Side-chain replacements in a nanobody designed against a Shewanella toxin

A lone tryptophan, the only one in the chain, sits in a helix near the start of the target, a RelE/ParE family toxin from a type II toxin-antitoxin system of Shewanella. The surrounding helices mix aliphatic residues with many acidic ones, and a short strand precedes them. The binder is a nanobody of 113 residues, with three variable loops, CDR1 to CDR3. Every structure and every effect on binding described here comes from computational prediction, and none has been measured.

Target sequence: MIDLNTVISDVAIWTLEDIESFYTPYIGADRAADLTESLLRDTVSAIEEDPERYRFSARLADKGVRLRERITPDGQFTAIYDFDGETIEVLLFMSTKQDIESLLHRYMIVK

Starting nanobody: DVQLQASGGGSVQAGGSLRLSCVASQNFEDIYWIGWYRQVPGSQRERVALIVGKNPAYAGSVEGRFTISRDNAKNSIYLQMNNLKPEDSAVYYCRASHGRAYWGQGTQVTVSS

This is the structural model for those sequences.
């Protein structure tokens, strides 16, 4: 296993908390916490296995932003990350139902 | 199962400091997501400070005043709270995620103006 440097941004943590808060009234606090923990751990593990495996986001490319996206196997969530050849930076998590442009503006990642 | 024991709460005047401690019953190294939340009666529990892996994150209202730290040898996390304000008054809970959420019993922080 290659020993990679992985950084999880403050925004990524905030977006995981938003997901947890959104699901808590529907599935309960324990299951929502399990969901976000699993999402984080599975995402980091998958990206570390092959950081260049996942494609650049087409929507972000239309806005001139070159960031990679990983969609979970069940299609429910997307992680946005960057890889510079040495460091993986996980930038945000979102439900596939969320508007990525609005989320990026909300957290001041772009414009 | 993880059992969490929170301590260090109390009453202080505005501008004062407190240090909260949370001790886990098991080795912290397998716990990737751990931190502090707080709750005022009648409100939802809110995030204060978290450590995810090696990365701390803070609520905007406490950034620059609160510092979270982790000591894996003692299975503990700490919250150093400086320049406390009356709006910081709440019950503070530590939380760990390990297949499910585990919560400490809470410790009361009361800040007088």
């Amino acid at each position: 296993m290659i020993d990679l440097n992985t950084v999880i941004s403050d925004v990524a943590i905030w977006t995981l908390e938003d997901i947890e808060s959104f699901y808590t009234p529907y599935i309960g606090a324990d299951r929502a916490a399990d969901l976000t923990e699993s999402l984080l751990r599975d995402t980091v593990s998958a990206i570390e296995e092959d950081p260049e495996r996942y494609r650049f986001s087409a929507r972000l490319a239309d806005k001139g932003v070159r960031l990679r996206e990983r969609i979970t196997p069940d299609g429910q969530f997307t992680a946005i990350y960057d890889f510079d050849g040495e460091t993986i930076e996980v930038l945000l998590f979102m439900s596939t139902k969320q508007d990525i442009e609005s989320l990026l503006h909300r957290y001041m990642i772009v414009k | 199962d993880v059992q969490l024991q929170a301590s260090g709460g109390g009453s202080v005047q505005a501008g004062g400091s407190l240090r909260l401690s949370c001790v886990a019953s098991q080795n912290f190294e397998d716990i990737y997501w751990i931190g502090w939340y707080r709750q005022v009666p009648g409100s939802q529990r809110e995030r204060v400070a978290l450590i995810v892996g090696k990365n701390p994150a803070y609520a905007g209202s406490v950034e620059g005043r609160f510092t979270i730290s982790r000591d894996n040898a003692k299975n503990s996390i700490y919250l150093q709270m400086n320049n406390l304000k009356p709006e910081d008054s709440a019950v503070y809970y530590c939380r760990a995620s390990h297949g499910r959420a585990y919560w400490g019993q809470g410790t009361q922080v009361t800040v007088s103006s």

Residues are numbered sequentially along each chain, without an antibody numbering scheme. Each mutant is made from the best design so far and compared with it. At the outset this is the starting nanobody, which the prediction cannot place on the target with confidence.

1. Tyr32Glu in CDR1 is paired with Pro56Trp in CDR2. Without a reliable starting pose, neither original residue can be assigned a partner. For this double mutant, the predicted interface is worse, and the starting design is kept. The placement remains uncertain, so contacts offer no explanation. One replacement trades an aromatic ring for a negative charge and the other trades a small, rigid residue for a bulky one, but their effects cannot be separated.

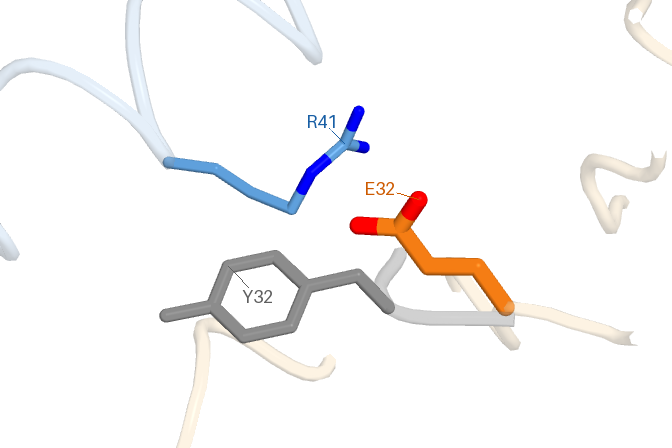
Tyr32Glu near target Arg41, with the earlier binder overlaid on the new pose; in the close-ups the old side chain is gray, the new one orange and the target's residues blue. Each close-up shows one of several predicted models, with close polar atoms joined by dashes; only those that persist from model to model count as bonds in the text.

2. Tyr58Phe removes the hydroxyl from a CDR2 ring whose position relative to the target is unresolved. Taken on its own, the replacement appears roughly neutral for predicted binding, and it is not retained. The mutant has no dependable pose either, which leaves the role of the ring unknown.

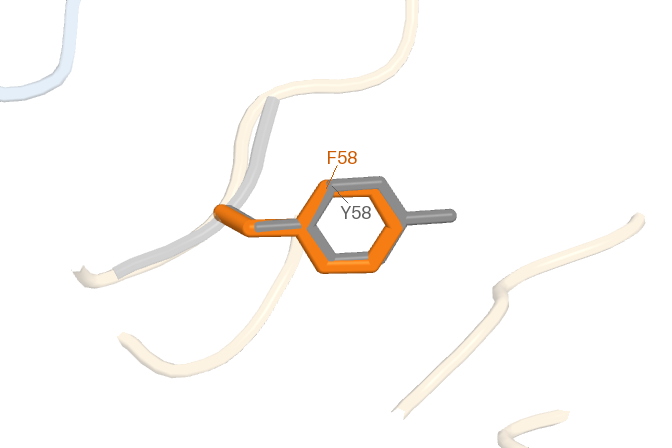
Tyr58Phe, with the earlier binder overlaid on the new pose and no target residue close enough to be drawn.

3. Consider Arg100Tyr, which exchanges a cationic CDR3 residue, again without assignable contacts, for a neutral aromatic one. Relative to the starting design, the predicted affinity is lowered, and arginine stays. Losing a positive charge could be costly against an acidic target, but with the complex still poorly defined this is conjecture.

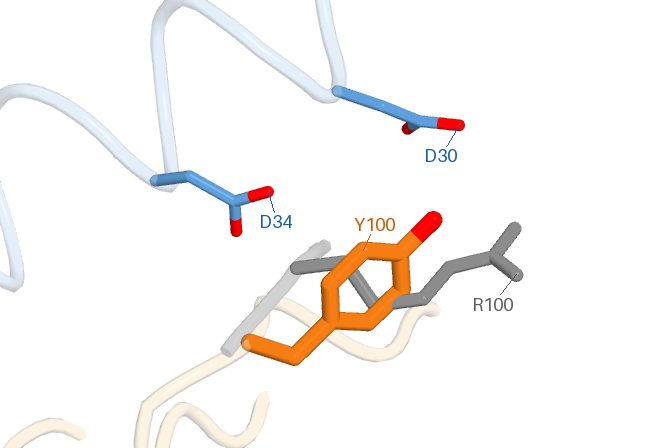
Arg100Tyr, shown with target Asp30 and Asp34.

4. Ala57His puts an imidazole in place of a CDR2 methyl group that has no established partner. With this replacement, modelled binding gets better, and the mutant becomes the best design so far. The nanobody now has a credible pose, in which His57 forms a hydrogen bond to the backbone of Ile8 in the target's strand. The alanine side chain cannot make such a bond, so the histidine plausibly helps to fix CDR2 in place.

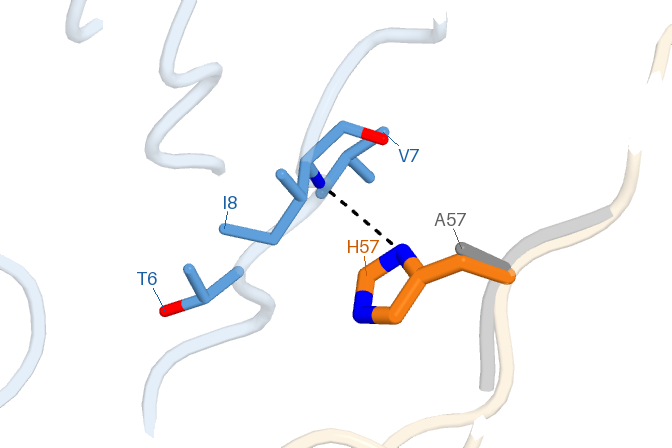
Ala57His beside target Thr6, Val7 and Ile8, with the earlier binder overlaid on the new pose.

5. Trp33His shrinks a CDR1 side chain that lies against Leu16, Glu37 and Leu40 of the target. When it is introduced into the best design so far, predicted binding declines, and the tryptophan is kept. The complex loses its well-defined pose altogether. The broad indole probably acts as an anchor, covering the leucines in a way that the smaller, more polar imidazole cannot.

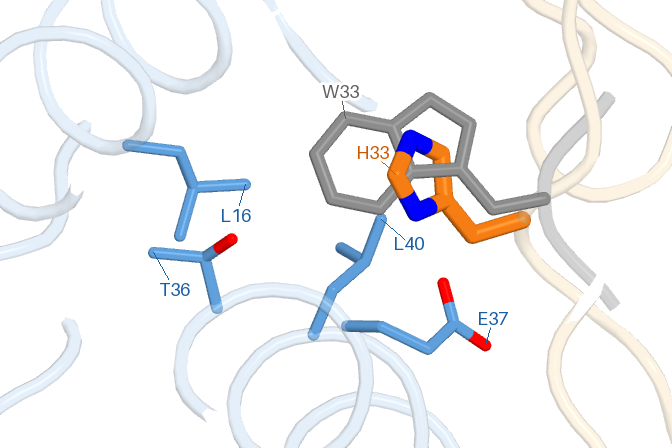
Trp33His, shown with target Leu16, Thr36, Glu37 and Leu40.

6. Asn55Arg lengthens and charges a CDR2 residue that only grazes the target's Thr6. For this mutant, the modelled interface is about as good as before, and the replacement is set aside. Arg55 rests against target Val7, while Arg47 of the nanobody framework meets the target's lone tryptophan, Trp14. These added contacts bring no evident benefit, perhaps because the new charge finds no acidic partner.

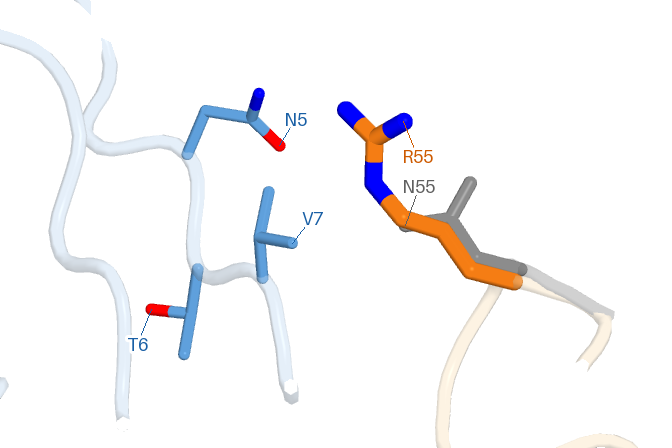
Asn55Arg beside target Asn5, Thr6 and Val7, with the earlier binder overlaid on the new pose.

7. Gly99Pro stiffens CDR3 at a position in marginal contact with the target's Asp30 and Asp34. By itself, the replacement appears to leave predicted binding much the same, so glycine remains. The proline brushes target Glu37 and Arg41 instead, and the nanobody's Arg95 gains a salt bridge with Glu37. The loop seems to exchange one loose arrangement for another of similar worth.

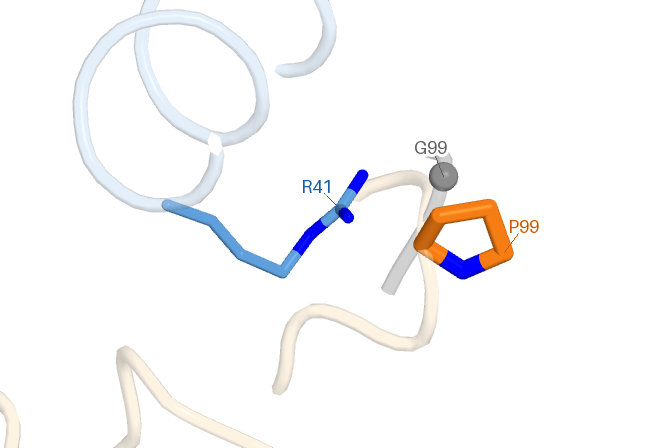
Gly99Pro near target Arg41, with the earlier binder overlaid on the new pose.

8. Consider Ala59Lys, at a CDR2 position with no persistent contact with the target. The computed affinity is neither appreciably raised nor lowered, and the lysine is not adopted. It finds no lasting partner either, although the nanobody's Ser97 acquires a hydrogen bond to target Glu37. A positive charge seems to achieve little when it does not reach the target.

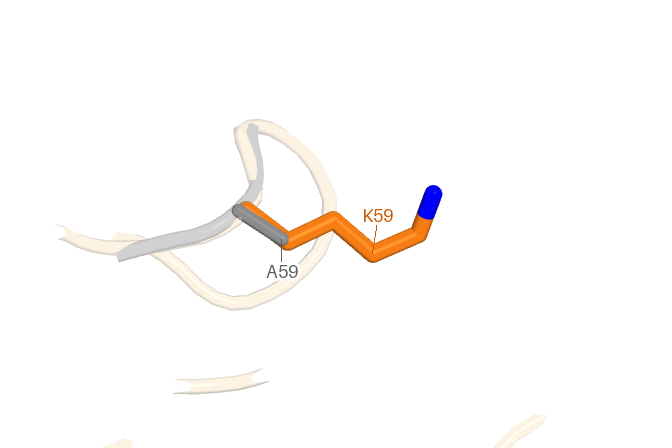
Ala59Lys, with the earlier binder overlaid on the new pose and no target residue near enough to appear.

9. Asn55Gln adds a methylene to the CDR2 amide that lightly touches target Thr6. Here, predicted binding gets better, and Gln55 joins His57 in the best design so far. The glutamine lies against target Val7. Arginine reaches the same residue without benefit, so this contact alone does not explain the gain. A neutral amide of intermediate length may suit the strand better than either a shorter amide or a long, charged chain.

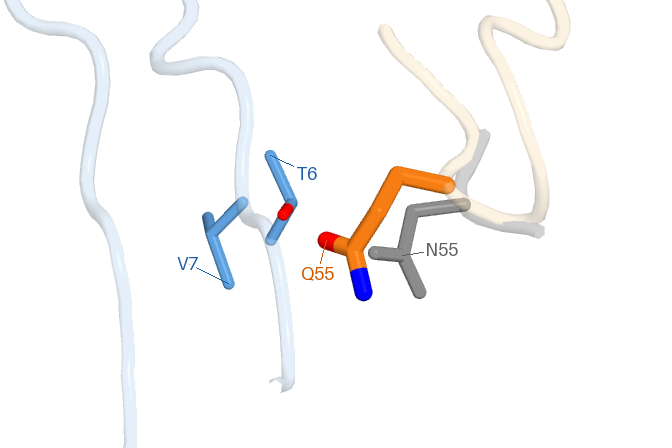
Asn55Gln beside target Thr6 and Val7, with the earlier binder overlaid on the new pose.

10. Gly53Lys gives a long side chain to a CDR2 position that has no steady partner on the target. Once it is introduced, modelled binding improves, and the replacement is carried forward. Lys53 runs along the target's Thr6 and Val44 and forms a salt bridge with Glu48, while the nanobody's Tyr32 also comes against Val44. Unlike the lysine tried at position 59, this one apparently uses both parts of its side chain, the hydrocarbon stem for packing and the amino group for charge pairing.

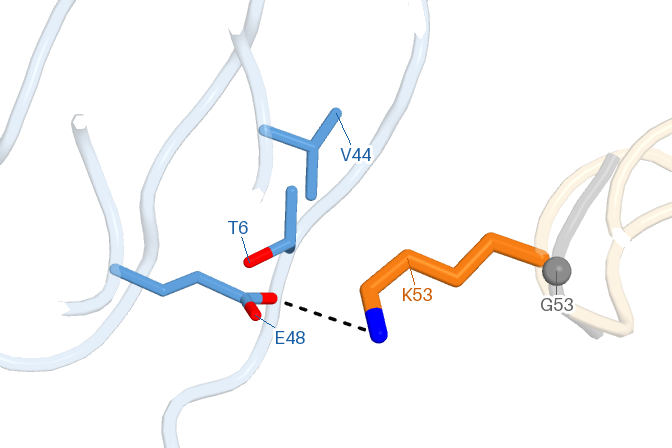
Gly53Lys, shown with target Thr6, Val44 and Glu48.

11. Ala101Gly removes the methyl group of a CDR3 residue that just reaches the target's Ala33. For this mutant, the predicted interface is better, and it becomes the best design so far. The backbone of Gly101 makes a hydrogen bond to target Asp34, and the nanobody's Arg95 moves its salt bridge from Glu20 to that same aspartate. Binder Trp33 gains a hydrogen bond to Glu37 and binder Lys53 reaches Ile8, although binder Val52 loses contact with Ile13. The small size and flexibility of glycine probably let the loop settle closer to the acidic helix.

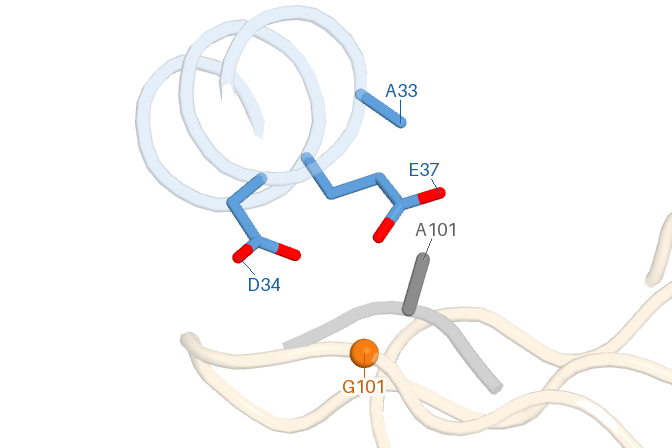
Ala101Gly, shown with target Ala33, Asp34 and Glu37.

12. Val52Ala trims a branched CDR2 side chain seated against Ile8 and Leu40 of the target. This replacement appears to disfavor predicted binding strongly, and valine is kept. The alanine only skims Ile8, Ile13 and Leu40, and the pose shifts. The nanobody's Trp33 gives up Leu40 and its hydrogen bond to Glu37 for contacts with Glu17 and Thr36, and its Lys53 leaves Ile8. A new hydrogen bond from binder Tyr37 to target Glu17 does not make up the loss. The valine likely fills a hydrophobic space between strand and helix, thereby positioning its neighbours.

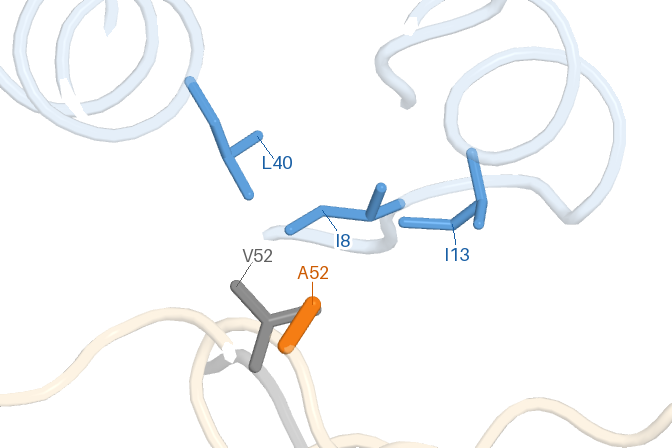
Val52Ala, shown with target Ile8, Ile13 and Leu40.

13. Consider Ser97Lys in CDR3, where the serine touches target Glu37 and forms a hydrogen bond with it. Relative to the best design so far, the expected affinity is essentially unchanged, and serine stays. Lys97 makes a salt bridge with the target's Glu20 and a hydrogen bond to Thr36, and lies along Ala33 and Glu37. The nanobody's Asp30 also gains a backbone hydrogen bond with target Arg41. However, binder Trp33 moves from Glu37 toward Ile13 and Glu17, and binder Tyr32 loses Val44, so gains and losses may cancel.

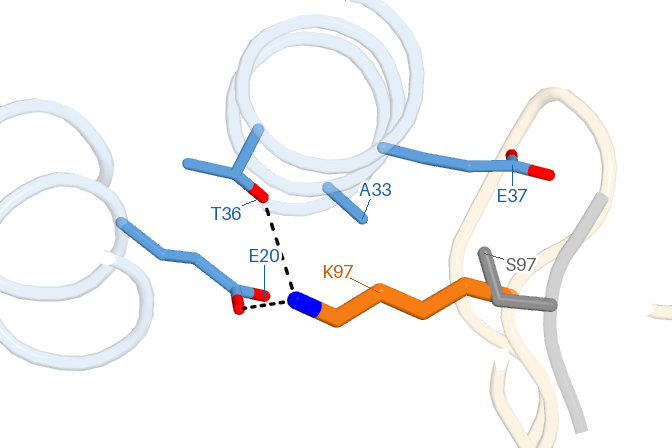
Ser97Lys among target Glu20, Ala33, Thr36 and Glu37, with the earlier binder overlaid on the new pose.

14. Tyr32Phe in CDR1 is combined with Pro56Ile in CDR2. The tyrosine leans on the target's Arg41 and Val44, whereas the proline has no regular contact. With this pair, predicted binding gets better, and both replacements are carried forward. Phe32 lies against Leu40 and Arg41, and Ile56 remains clear of the target. Some packing is lost elsewhere, between binder Trp33 and Leu16, binder Val52 and Leu40, and binder His57 and Ile8. A ring without a hydroxyl may sit more comfortably beside Leu40, or removing the proline may relax CDR2. Neither replacement is tested alone, so neither can be given the credit.

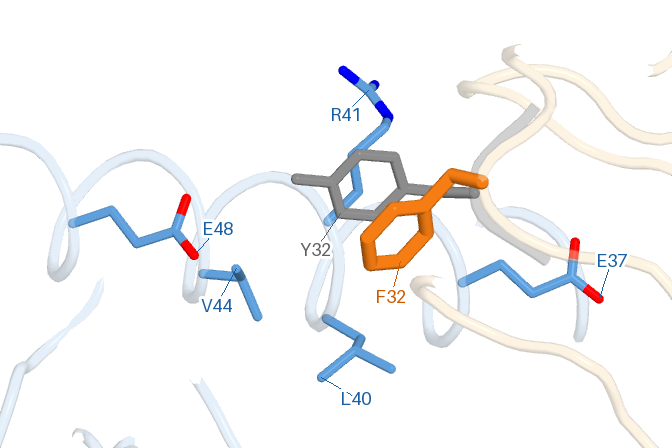
Tyr32Phe, shown with target Glu37, Leu40, Arg41, Val44 and Glu48.

15. Phe28Leu in CDR1 accompanies His98Asp in CDR3. The phenylalanine makes no sustained contact with the target, and the histidine only grazes its Arg41. When both are introduced, modelled binding holds about steady, and neither is retained. Leu28 also stays out of the interface, while Asp98 forms a backbone hydrogen bond with Arg41. No salt bridge appears despite the opposite charges, which may be why so little changes.

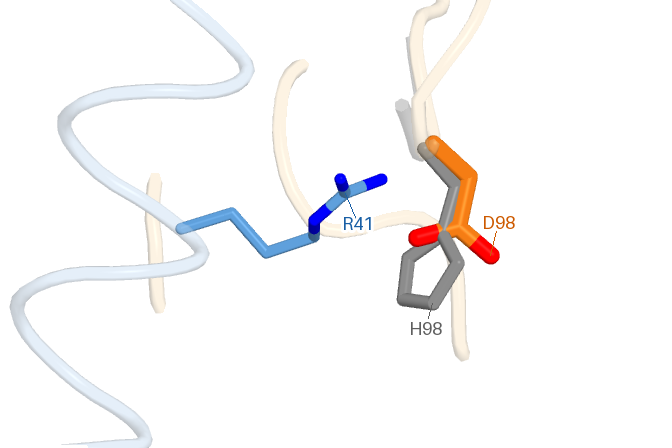
His98Asp, shown with target Arg41.

16. Phe32Leu substitutes a branched aliphatic group for the CDR1 ring that rests on target Leu40 and Arg41. For this mutant, the predicted interface is worse, and phenylalanine is kept. The leucine touches the same residues, but the surroundings rearrange. Binder Trp33 slips from Glu37 toward Leu16 and Thr36, binder Leu50 leaves Ile13, and binder Gln55 loses a hydrogen bond to the backbone of Thr6. As in the Val52Ala mutant, binder Tyr37 gains a hydrogen bond to Glu17. A flat ring may hold this arrangement better than hydrophobicity alone can, an inference compatible with the poor result of the earlier double mutant carrying Glu32.

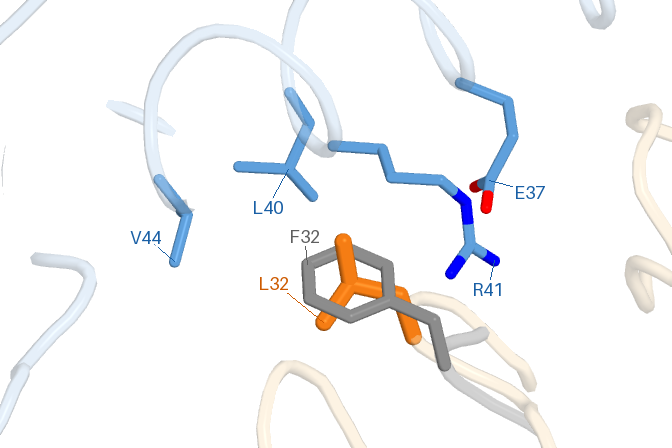
Phe32Leu, shown with target Glu37, Leu40, Arg41 and Val44.

17. His98Asp is now made alone, at the CDR3 position where histidine lightly touches target Arg41. Taken on its own, it appears close to neutral for predicted binding, and histidine stays. The backbone hydrogen bond with Arg41 recurs, again without a salt bridge. The agreement with the double mutant suggests that Phe28Leu also has little effect.

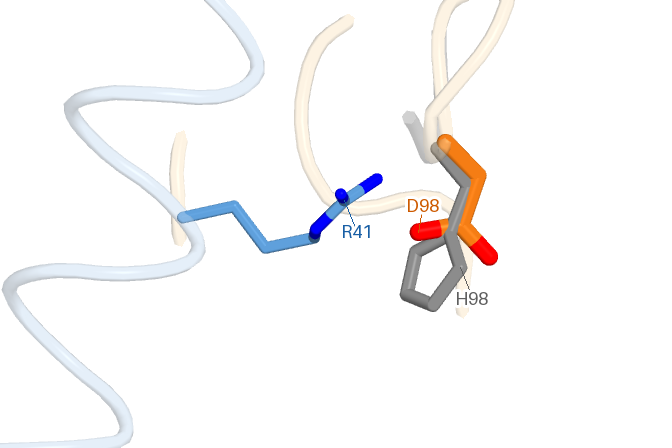
The single His98Asp replacement beside target Arg41.

The best design overall is the mutant from trial 14, carrying Tyr32Phe, Gly53Lys, Asn55Gln, Pro56Ile, Ala57His and Ala101Gly. It is predicted to bind far better than the starting nanobody, and its interface is modelled with confidence.

Final nanobody: DVQLQASGGGSVQAGGSLRLSCVASQNFEDIFWIGWYRQVPGSQRERVALIVKKQIHYAGSVEGRFTISRDNAKNSIYLQMNNLKPEDSAVYYCRASHGRGYWGQGTQVTVSS

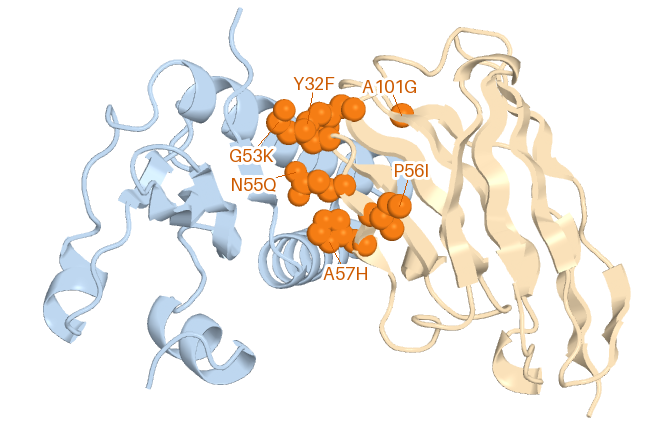
The whole final complex, with the target pale blue, the binder pale orange and the side chains that differ from the start as orange spheres.

Along the target's strand, the predictions favor neutral hydrogen-bonding side chains in CDR2. The nanobody's Gln55 bonds to the backbone of Thr6 and Ile8, and its His57 to the backbone of Ile8 and to Asp10. Beside them, a long cationic residue at binder position 53 crosses Thr6 and Val44 to pair with Glu48.

Over the target's hydrophobic patch of Ile8, Ile13 and Leu40, they favor nonpolar bulk. Binder Val52 covers Ile8 and binder Leu50 covers Ile13, while the aromatic Phe32 and Trp33 of CDR1 share Leu40 and extend to Arg41 and Glu37, respectively.

At the acidic helices, they favor well-placed positive charges, hydrogen-bond donors and a CDR3 backbone free to approach. Binder Arg95 pairs with Asp34 and Glu37, Ser97 bonds to Glu37, and the backbones of Gly99 and Gly101 bond to Ser38 and Asp34, respectively. From the framework, Arg47 pairs with target Glu17, Gln44 touches Thr24 and Trp103 bonds to Asp30. Of these binder positions, only 97, 99 and 101 are tested by replacement, and only the glycine at 101 brings a predicted gain.

The predictions weigh against shrinking the nanobody's Val52 above all, and also against smaller side chains in place of Trp33 or Phe32. Exchanging Arg100 for tyrosine is disfavored too, though only in a design with an uncertain pose. Added charges offer no predicted advantage where they lack a partner, or where they gain one at the cost of existing contacts.